A glycine in a surface loop stands out at this site, where three consecutive residues of the starting binder converge on it. It belongs to the target, a peptidase S24-like protein from Pseudonocardiaceae, and lies beside strands rich in leucine and arginine. The binder is a nanobody (VHH). All structures and effects on binding described here are computed, not measured.

Target sequence: MKSLGRWPWRRLLVRGPSMVPTLRDRDVVLLRLRGSVRQGDVALVRWAQRPGQLSVKRALRRDGDGWHVEGDNAFGSTDSRELGPAEVLGVIRWRLWPKPGRLR

Starting nanobody: EVQLVESGGRLVRTGGSLRLSCAASGYTFDIYAMGWFRQAPGKEREVVAAISAAPDVTWYADSVKGRFTISRDNAKNTVYLQMNSLKPEDTAVYYCARDQVGLVNFNRRENYAYWGQGTQVTVSS

The predicted pose of the binder on its target:
């Protein structure tokens, strides 16, 4: 019980279209905080120039101390192409709801 | 139905401290961002502090940085605002709000839909 507060797993509500078709608005996913991110992982990220924003994107390659990340939606993502490298806060490999399953 | 109930607002002297609480019910608390807003007489409602659903990333308006701390307790479905070094200009009705847009710009008023009734904070000189 006491380790639950240091438990690295969290539920996370996805909002917006940037990860379509991999994740859709209102998907609930399983986030692992500070997990080791690998090329191709979906990740929770932030940019220092946008401190009130967290985003879910795909980590494509390391870039300095962060990662170059992009949304899976070819038509609707603001990401590292405009904002540069992002800081990865956690990794996402499983959708929990509405359609449980491993992300590709 | 979503319900947000603020409490803890009262009269305090300049330099004092106060802790506001917001009890939430009617939804899955831990997956939504939460914010504290305030509205002084004759002014628009402004965001004071916000906290993400995970990993509890916080944001503060410049006017309160270093003095106010937002936090959440997911086990109690409660959001807090600890207010220290209070000033007369902090006098306002304080509102708790739940974000409905999610991860993007959780520090923006337009991304909040559900609001409490507010609690009055008055800071005397």
């Amino acid at each position: 019980m006491k380790s639950l507060g240091r438990w690295p797993w969290r539920r996370l509500l996805v909002r917006g279209p940037s990860m379509v078709p991999t994740l859709r608005d209102r998907d609930v996913v399983l986030l692992r905080l500070r997990g080791s991110v690998r090329q191709g992982d979906v990740a929770l990220v932030r940019w220092a120039q946008r401190p009130g924003q967290l985003s879910v994107k795909r980590a494509l390659r390391r870039d300095g101390d962060g990662w170059h990340v992009e949304g899976d939606n070819a038509f609707g993502s603001t990401d590292s192409r405009e904002l540069g490298p992002a800081e990865v806060l956690g990794v996402i490999r499983w959708r929990l709801w509405p359609k449980p399953g491993r992300l590709r | 139905e979503v319900q947000l109930v603020e409490s803890g607002g009262r009269l305090v002297r300049t330099g004092g401290s106060l802790r506001l609480s917001c009890a939430a019910s009617g939804y899955t608390f831990d997956i939504y961002a939460m914010g504290w807003f305030r509205q002084a007489p004759g002014k628009e409602r402004e965001v004071v502090a916000a906290i993400s659903a995970a990993p509890d990333v916080t944001w503060y308006a410049d006017s309160v940085k270093g003095r106010f701390t937002i936090s959440r307790d997911n086990a109690k479905n409660t959001v807090y605002l600890q207010m220290n070094s209070l000033k007369p200009e902090d006098t306002a009705v304080y509102y708790c709000a739940r974000d409905q847009v999610g991860l993007v710009n959780f520090n923006r008023r337009e991304n909040y839909a559900y609001w409490g009734q507010g609690t009055q904070v008055t800071v005397s000189s």

Numbering runs sequentially along each chain and follows no antibody scheme. In the starting model, CDR1 lies against target Arg11 and Leu13, while CDR2 reaches target Arg10, several leucines and the loop around that glycine, Gly52. CDR3 spans the surface from target Arg15 to the same loop. Each mutant is made from, and compared with, the best design so far, called the incumbent.

## Mutant 1: positions 100 and 105

Two CDR3 mutations come together: glutamine 100 to aspartate and asparagine 105 to tryptophan. Gln100 makes a backbone hydrogen bond to target Arg15, and Asn105 pairs its backbone with that of target Gly52. The combination is predicted to stabilize the complex and becomes the incumbent. Asp100 keeps the bond to Arg15, while Trp105 trades its hydrogen bond for packing against target Arg50, Gly52 and Gln53. Either the negative charge near an arginine or the broad indole surface could account for the gain.

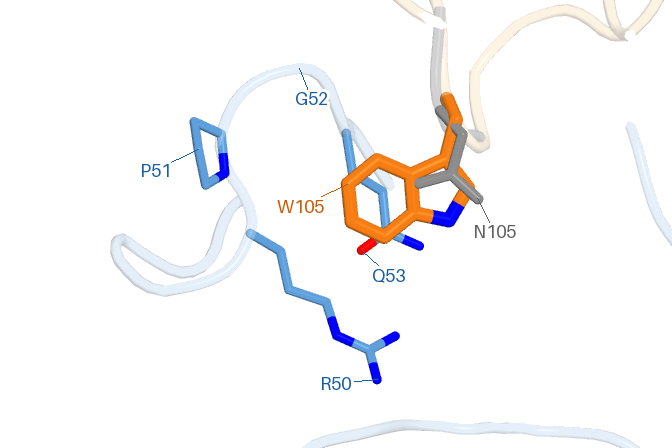
Asparagine 105 to tryptophan, with the old side chain in gray, the new one in orange, and target Arg50, Pro51, Gly52 and Gln53 in blue. These views use one predicted model apiece and draw its polar contacts as dashes; the text goes by what most predictions agree on, which may be fewer bonds.

## Mutant 2: position 105

Tryptophan 105 to histidine shrinks the ring that rests on target Arg50, Gly52 and Gln53. Predicted binding is essentially unchanged, and Trp105 stays. His105 pairs with the backbone of Gly52 and both contacts and hydrogen bonds to Gln53. These polar interactions may make up for the smaller packing surface.

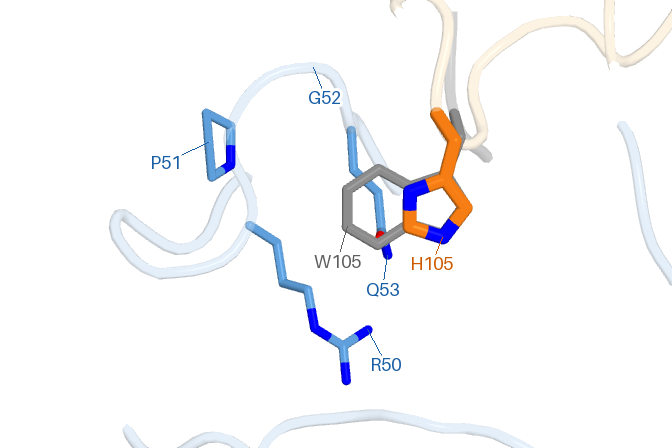
Tryptophan 105 to histidine, beside target Arg50, Pro51, Gly52 and Gln53.

## Mutant 3: position 31

In CDR1, isoleucine 31 to leucine reshapes a side chain that lies against target Arg11 and Leu13. The mutation is expected to enhance affinity and is carried forward. Binder Leu31 retains Arg11 and now meets target Leu12 and Val28 in place of Leu13. Because the two residues are isomers, shape is the likely cause: branching farther from the backbone seems to suit this hydrophobic patch.

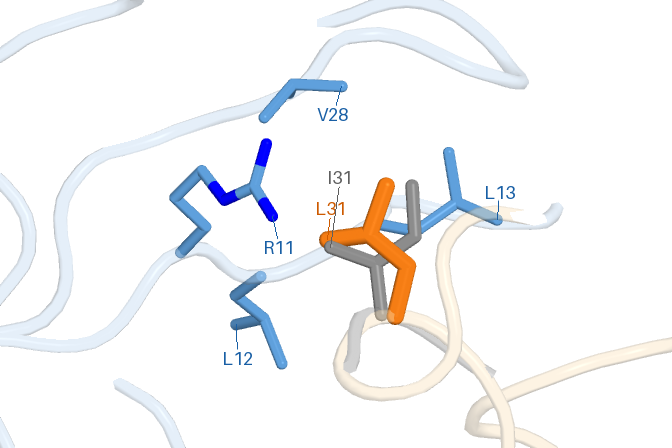
Isoleucine 31 to leucine, with target Arg11, Leu12, Leu13 and Val28.

## Mutant 4: position 103

Leucine 103 to valine shortens a CDR3 residue that contacts target Leu12 and Leu54 and shares a main-chain hydrogen bond with the latter. The change is predicted to be neutral, so the incumbent keeps Leu103. Val103 still reaches both leucines, although the hydrogen bond is absent. Retaining the hydrophobic contact appears sufficient here.

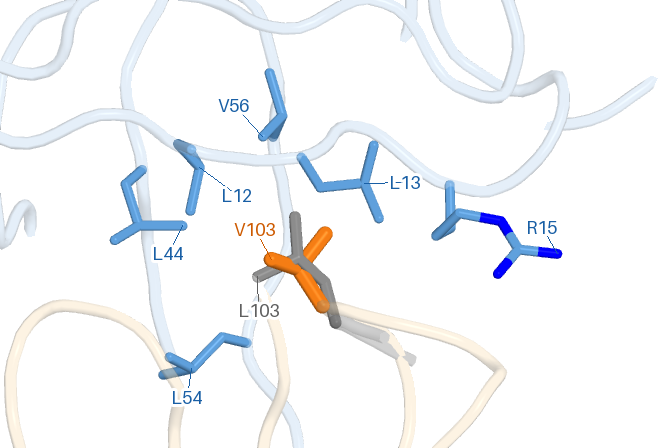
Leucine 103 to valine, among target Leu12, Leu13, Arg15, Leu44, Leu54 and Val56.

## Mutant 5: position 31

Leucine 31 to histidine places an imidazole where the binder meets target Arg11, Leu12 and Val28. Predicted binding is reduced, and leucine is retained. His31 rests only on target Leu13. A flat, polar ring probably matches the patch less well than an aliphatic chain.

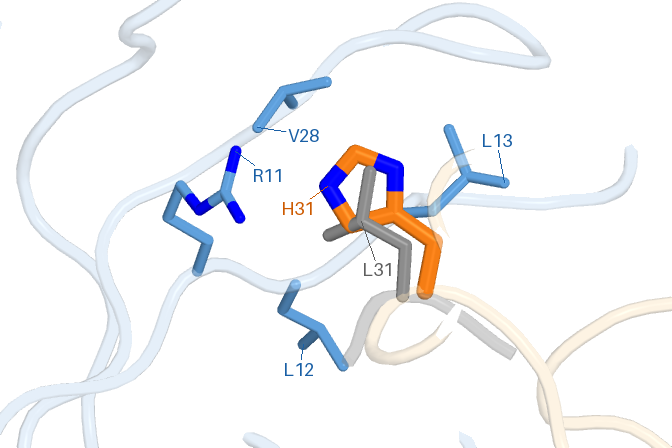
Leucine 31 to histidine, near target Arg11, Leu12, Leu13 and Val28.

## Mutant 6: position 55

In CDR2, proline 55 to glycine removes a ring that sits against target Leu33 and Leu89. This is predicted to destabilize the complex severely, and the incumbent stands. The mutant cannot be placed reliably on the target, so its contacts are unknown. Glycine offers no side chain to bury and makes a loop more flexible, either of which could be costly.

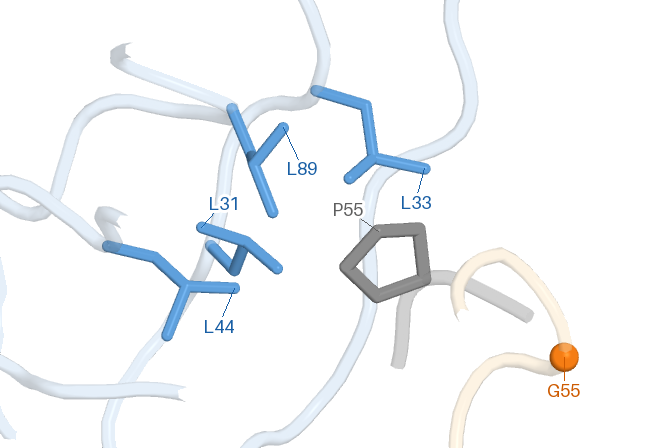
Proline 55 to glycine, superimposed on the incumbent's pose, with target Leu31, Leu33, Leu44 and Leu89.

## Mutant 7: positions 31 and 55

This mutant combines leucine 31 to lysine with proline 55 to alanine. The leucine contacts target Arg11, Leu12 and Val28, and the proline target Leu33 and Leu89. Together the mutations are predicted to be strongly deleterious, and neither is kept. Modelling yields no trustworthy arrangement of the complex. A positive charge beside Arg11 and a smaller side chain at position 55 are both plausible causes, but their effects cannot be separated.

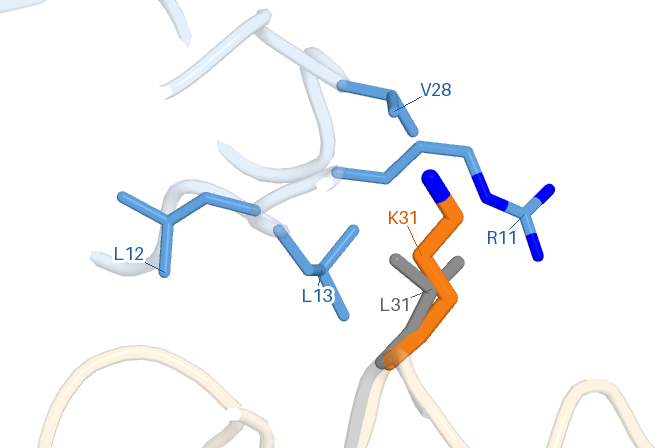
Leucine 31 to lysine, overlaid on the incumbent's pose, with target Arg11, Leu12, Leu13 and Val28.

## Mutant 8: position 55

Proline 55 to valine exchanges the ring on target Leu33 and Leu89 for a branched side chain. Predicted binding is improved, making this the new incumbent. Val55 settles against target Leu44 instead, and neighbouring binder Ala54 switches from packing against target Arg10 to a backbone hydrogen bond with it. Valine may let the loop adjust while still supplying a compact hydrophobic group.

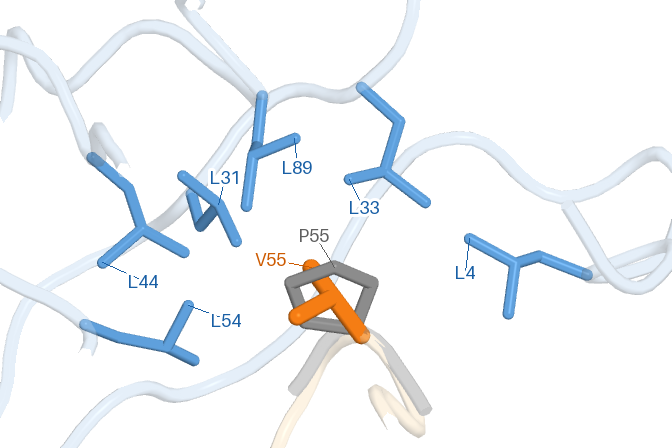
Proline 55 to valine, among target Leu4, Leu31, Leu33, Leu44, Leu54 and Leu89.

## Mutant 9: position 56

Aspartate 56 to methionine replaces a charged CDR2 residue that leans on target Leu4. The mutation is expected to reduce affinity and is not adopted. Met56 only grazes target Met1. Elsewhere, binder Leu31 loses contact with target Leu12, and binder Ala54 loses its bond to target Arg10. Aspartate may therefore help position the loop, with consequences across the interface.

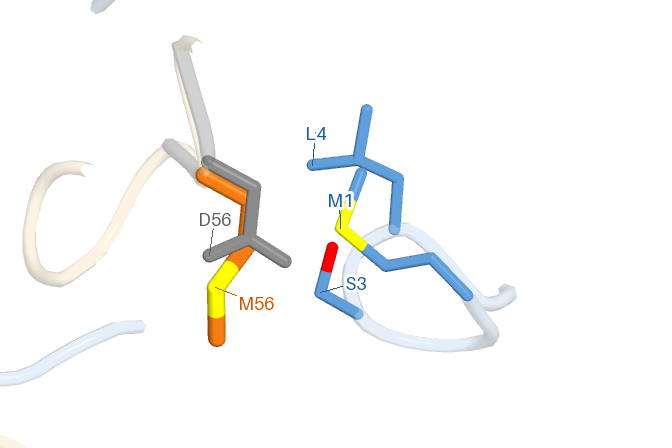
Aspartate 56 to methionine, near target Met1, Ser3 and Leu4.

## Mutant 10: position 102

Glycine 102 to glutamine adds a side chain at a CDR3 position in marginal contact with target Arg15. The addition is predicted to destabilize the complex, so glycine remains. Gln102 merely brushes target Leu13 and Arg15, although binder Phe106 gains contact with target Gln53. The contacts do not explain the loss; the loop may need a backbone conformation that glycine adopts more easily.

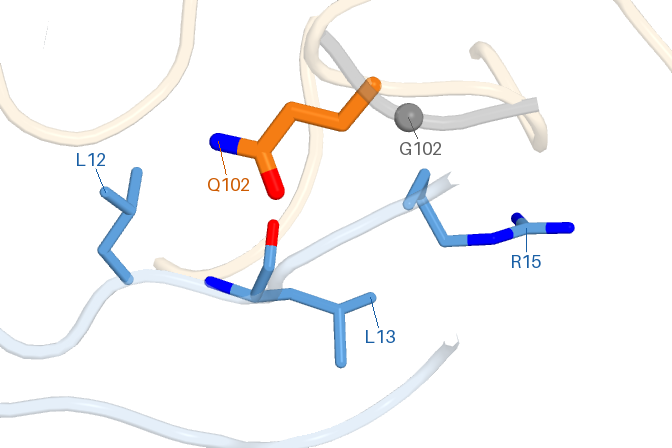
Glycine 102 to glutamine, beside target Leu12, Leu13 and Arg15.

## Mutant 11: positions 31 and 100

Leucine 31 to valine is paired with aspartate 100 to threonine. The leucine touches target Arg11, Leu12 and Val28, and the aspartate has a backbone hydrogen bond to target Arg15. Predicted binding is greatly reduced, and both mutations are set aside. Val31 contacts Arg11 and Leu13, as isoleucine does in the starting design, while Thr100 keeps the hydrogen bond but carries no charge. The shorter reach, the missing charge or both may be responsible.

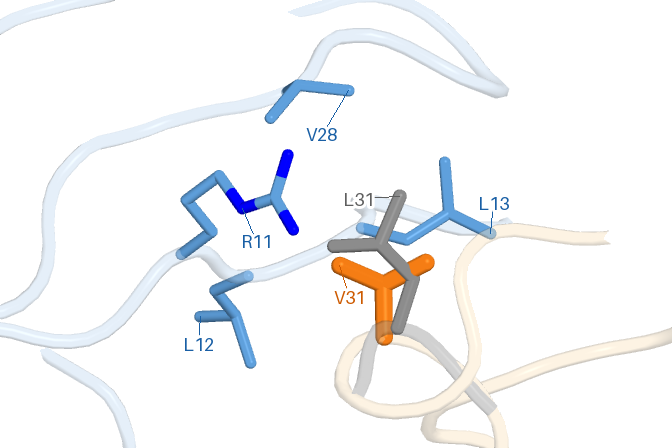
Leucine 31 to valine, with target Arg11, Leu12, Leu13 and Val28.

## Mutant 12: position 55

Valine 55 to leucine lengthens the side chain resting on target Leu44. This is expected to reduce affinity sharply, and Val55 stays. Leu55 reaches target Leu33 and Leu89 as well as Leu44, so the contacts alone do not account for the result. The extra bulk may crowd the site or strain CDR2.

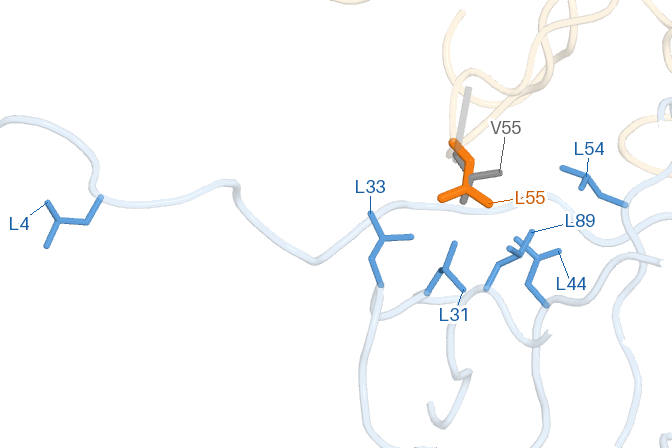
Valine 55 to leucine, among target Leu4, Leu31, Leu33, Leu44, Leu54 and Leu89.

## Mutant 13: position 104

Valine 104 to glycine removes the side chain of a CDR3 residue that skims target Gly52, Gln53 and Leu54. The mutation is predicted to be beneficial and joins the incumbent. Gly104 forms a main-chain hydrogen bond with target Leu54, while binder Leu103 gains contact with target Val56 and binder Phe106 with target Gln53. Losing a little-used side chain probably lets the loop lie closer to the target.

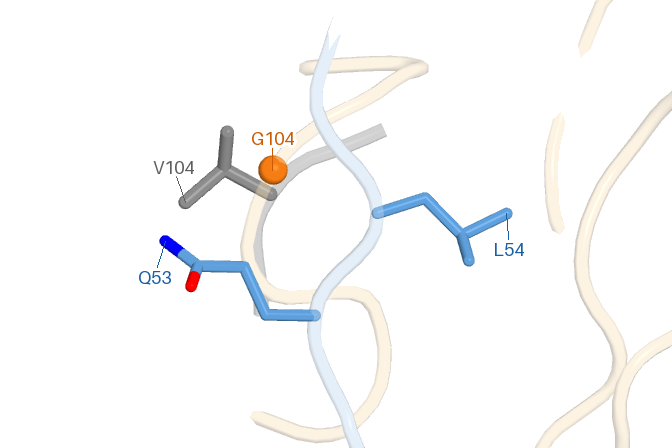
Valine 104 to glycine, next to target Gln53 and Leu54.

## Mutant 14: position 54

Alanine 54 to glutamate introduces a charge at the CDR2 residue that has a backbone hydrogen bond to target Arg10. It is predicted to destabilize the complex considerably, and alanine is kept. Glu54 lies along Arg10 and forms a salt bridge in place of the backbone bond. Binder Val57 gains contact with target Leu54, but binder Leu31 loses target Val28. The ion pair may be too little compensation for desolvating the carboxylate and disturbing the existing fit.

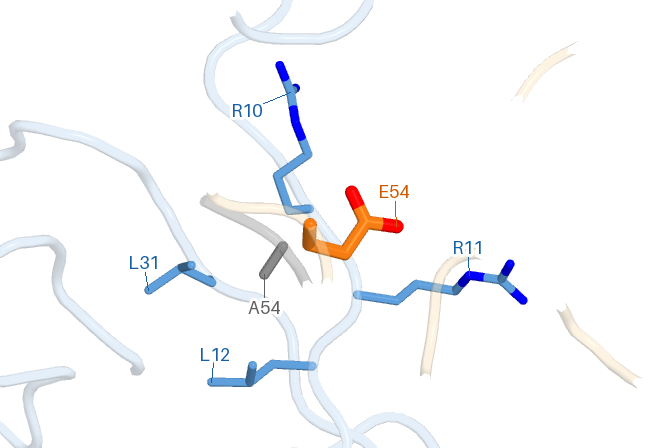
Alanine 54 to glutamate, with target Arg10, Arg11, Leu12 and Leu31.

## Mutant 15: position 100

Aspartate 100 to arginine reverses the charge of the residue with a backbone hydrogen bond to target Arg15. The reversal is predicted to be deleterious, leaving Asp100 in place. The hydrogen bond persists, but binder Leu103 loses contact with target Leu12. Repulsion from target Arg15 and nearby Arg26 is a likely cause.

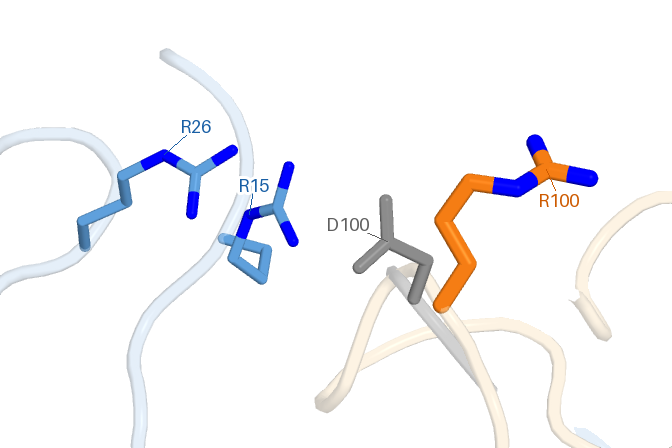
Aspartate 100 to arginine, near target Arg15 and Arg26.

## Mutant 16: position 31

Leucine 31 to glutamine puts an amide where the incumbent now contacts target Arg11, Leu12, Leu13 and Val28. Predicted binding is much reduced, and the incumbent is unchanged. Gln31 keeps only a glancing contact with Arg11. As with histidine, a polar side chain seems poorly suited to this patch.

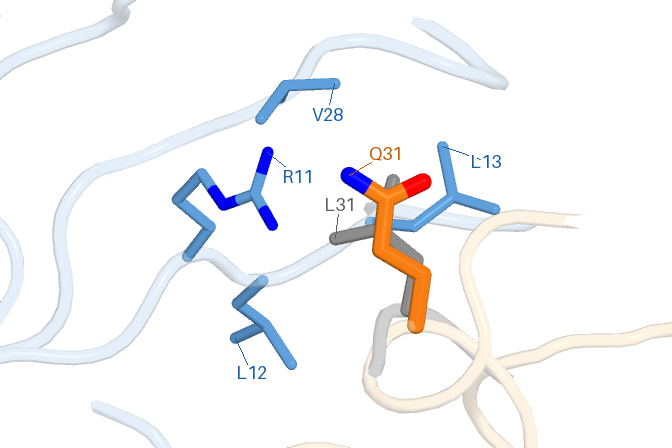
Leucine 31 to glutamine, beside target Arg11, Leu12, Leu13 and Val28.

## The resulting design

The best design of the series is mutant 13, whose predicted binding is greatly improved over the start and whose interface is modelled with confidence. It carries isoleucine 31 to leucine, proline 55 to valine, glutamine 100 to aspartate, valine 104 to glycine and asparagine 105 to tryptophan.

Final nanobody: EVQLVESGGRLVRTGGSLRLSCAASGYTFDLYAMGWFRQAPGKEREVVAAISAAVDVTWYADSVKGRFTISRDNAKNTVYLQMNSLKPEDTAVYYCARDDVGLGWFNRRENYAYWGQGTQVTVSS

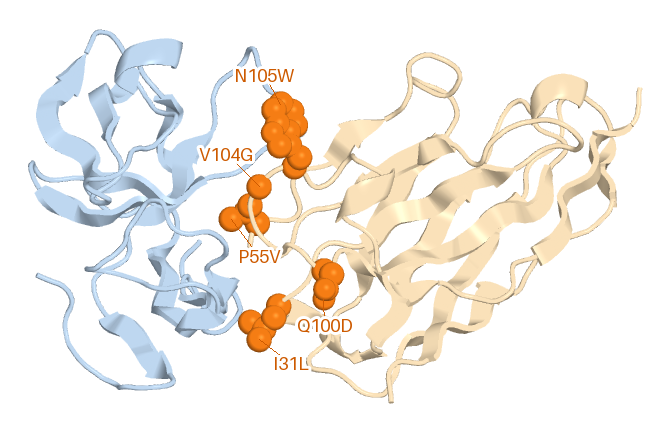
The whole final complex, with the target in pale blue, the binder in pale orange and the side chains that differ from the start as orange spheres.

## What the predictions favor

On the target's strands, the predictions favor aliphatic side chains of closely matched shape. Binder position 31 does best with leucine, which covers target Arg11, Leu12, Leu13 and Val28, and polar residues there are best avoided. Position 55 prefers valine against target Leu44, with proline next and both glycine and leucine strongly disfavored. Position 103 is more tolerant, accepting leucine or valine.

Along the target loop, the models favor close backbone pairing, with binder Gly104 bonded to target Leu54 and binder Phe106 to target Gly52. Tryptophan and histidine serve about equally at position 105, and glycine is preferred to glutamine at 102. Binder Asp30, Tyr32, Trp59 and Asn107 also contact the target, though no mutant tests them.

Near the target's arginines, the preferred charge depends on position. Aspartate is favored over arginine at binder position 100, yet position 54 does far better with alanine and its backbone bond than with a salt-bridging glutamate. Aspartate is also preferred to methionine at 56. Added bulk or an extra ion pair does not by itself improve predicted binding, and is best avoided where it disturbs neighbouring contacts.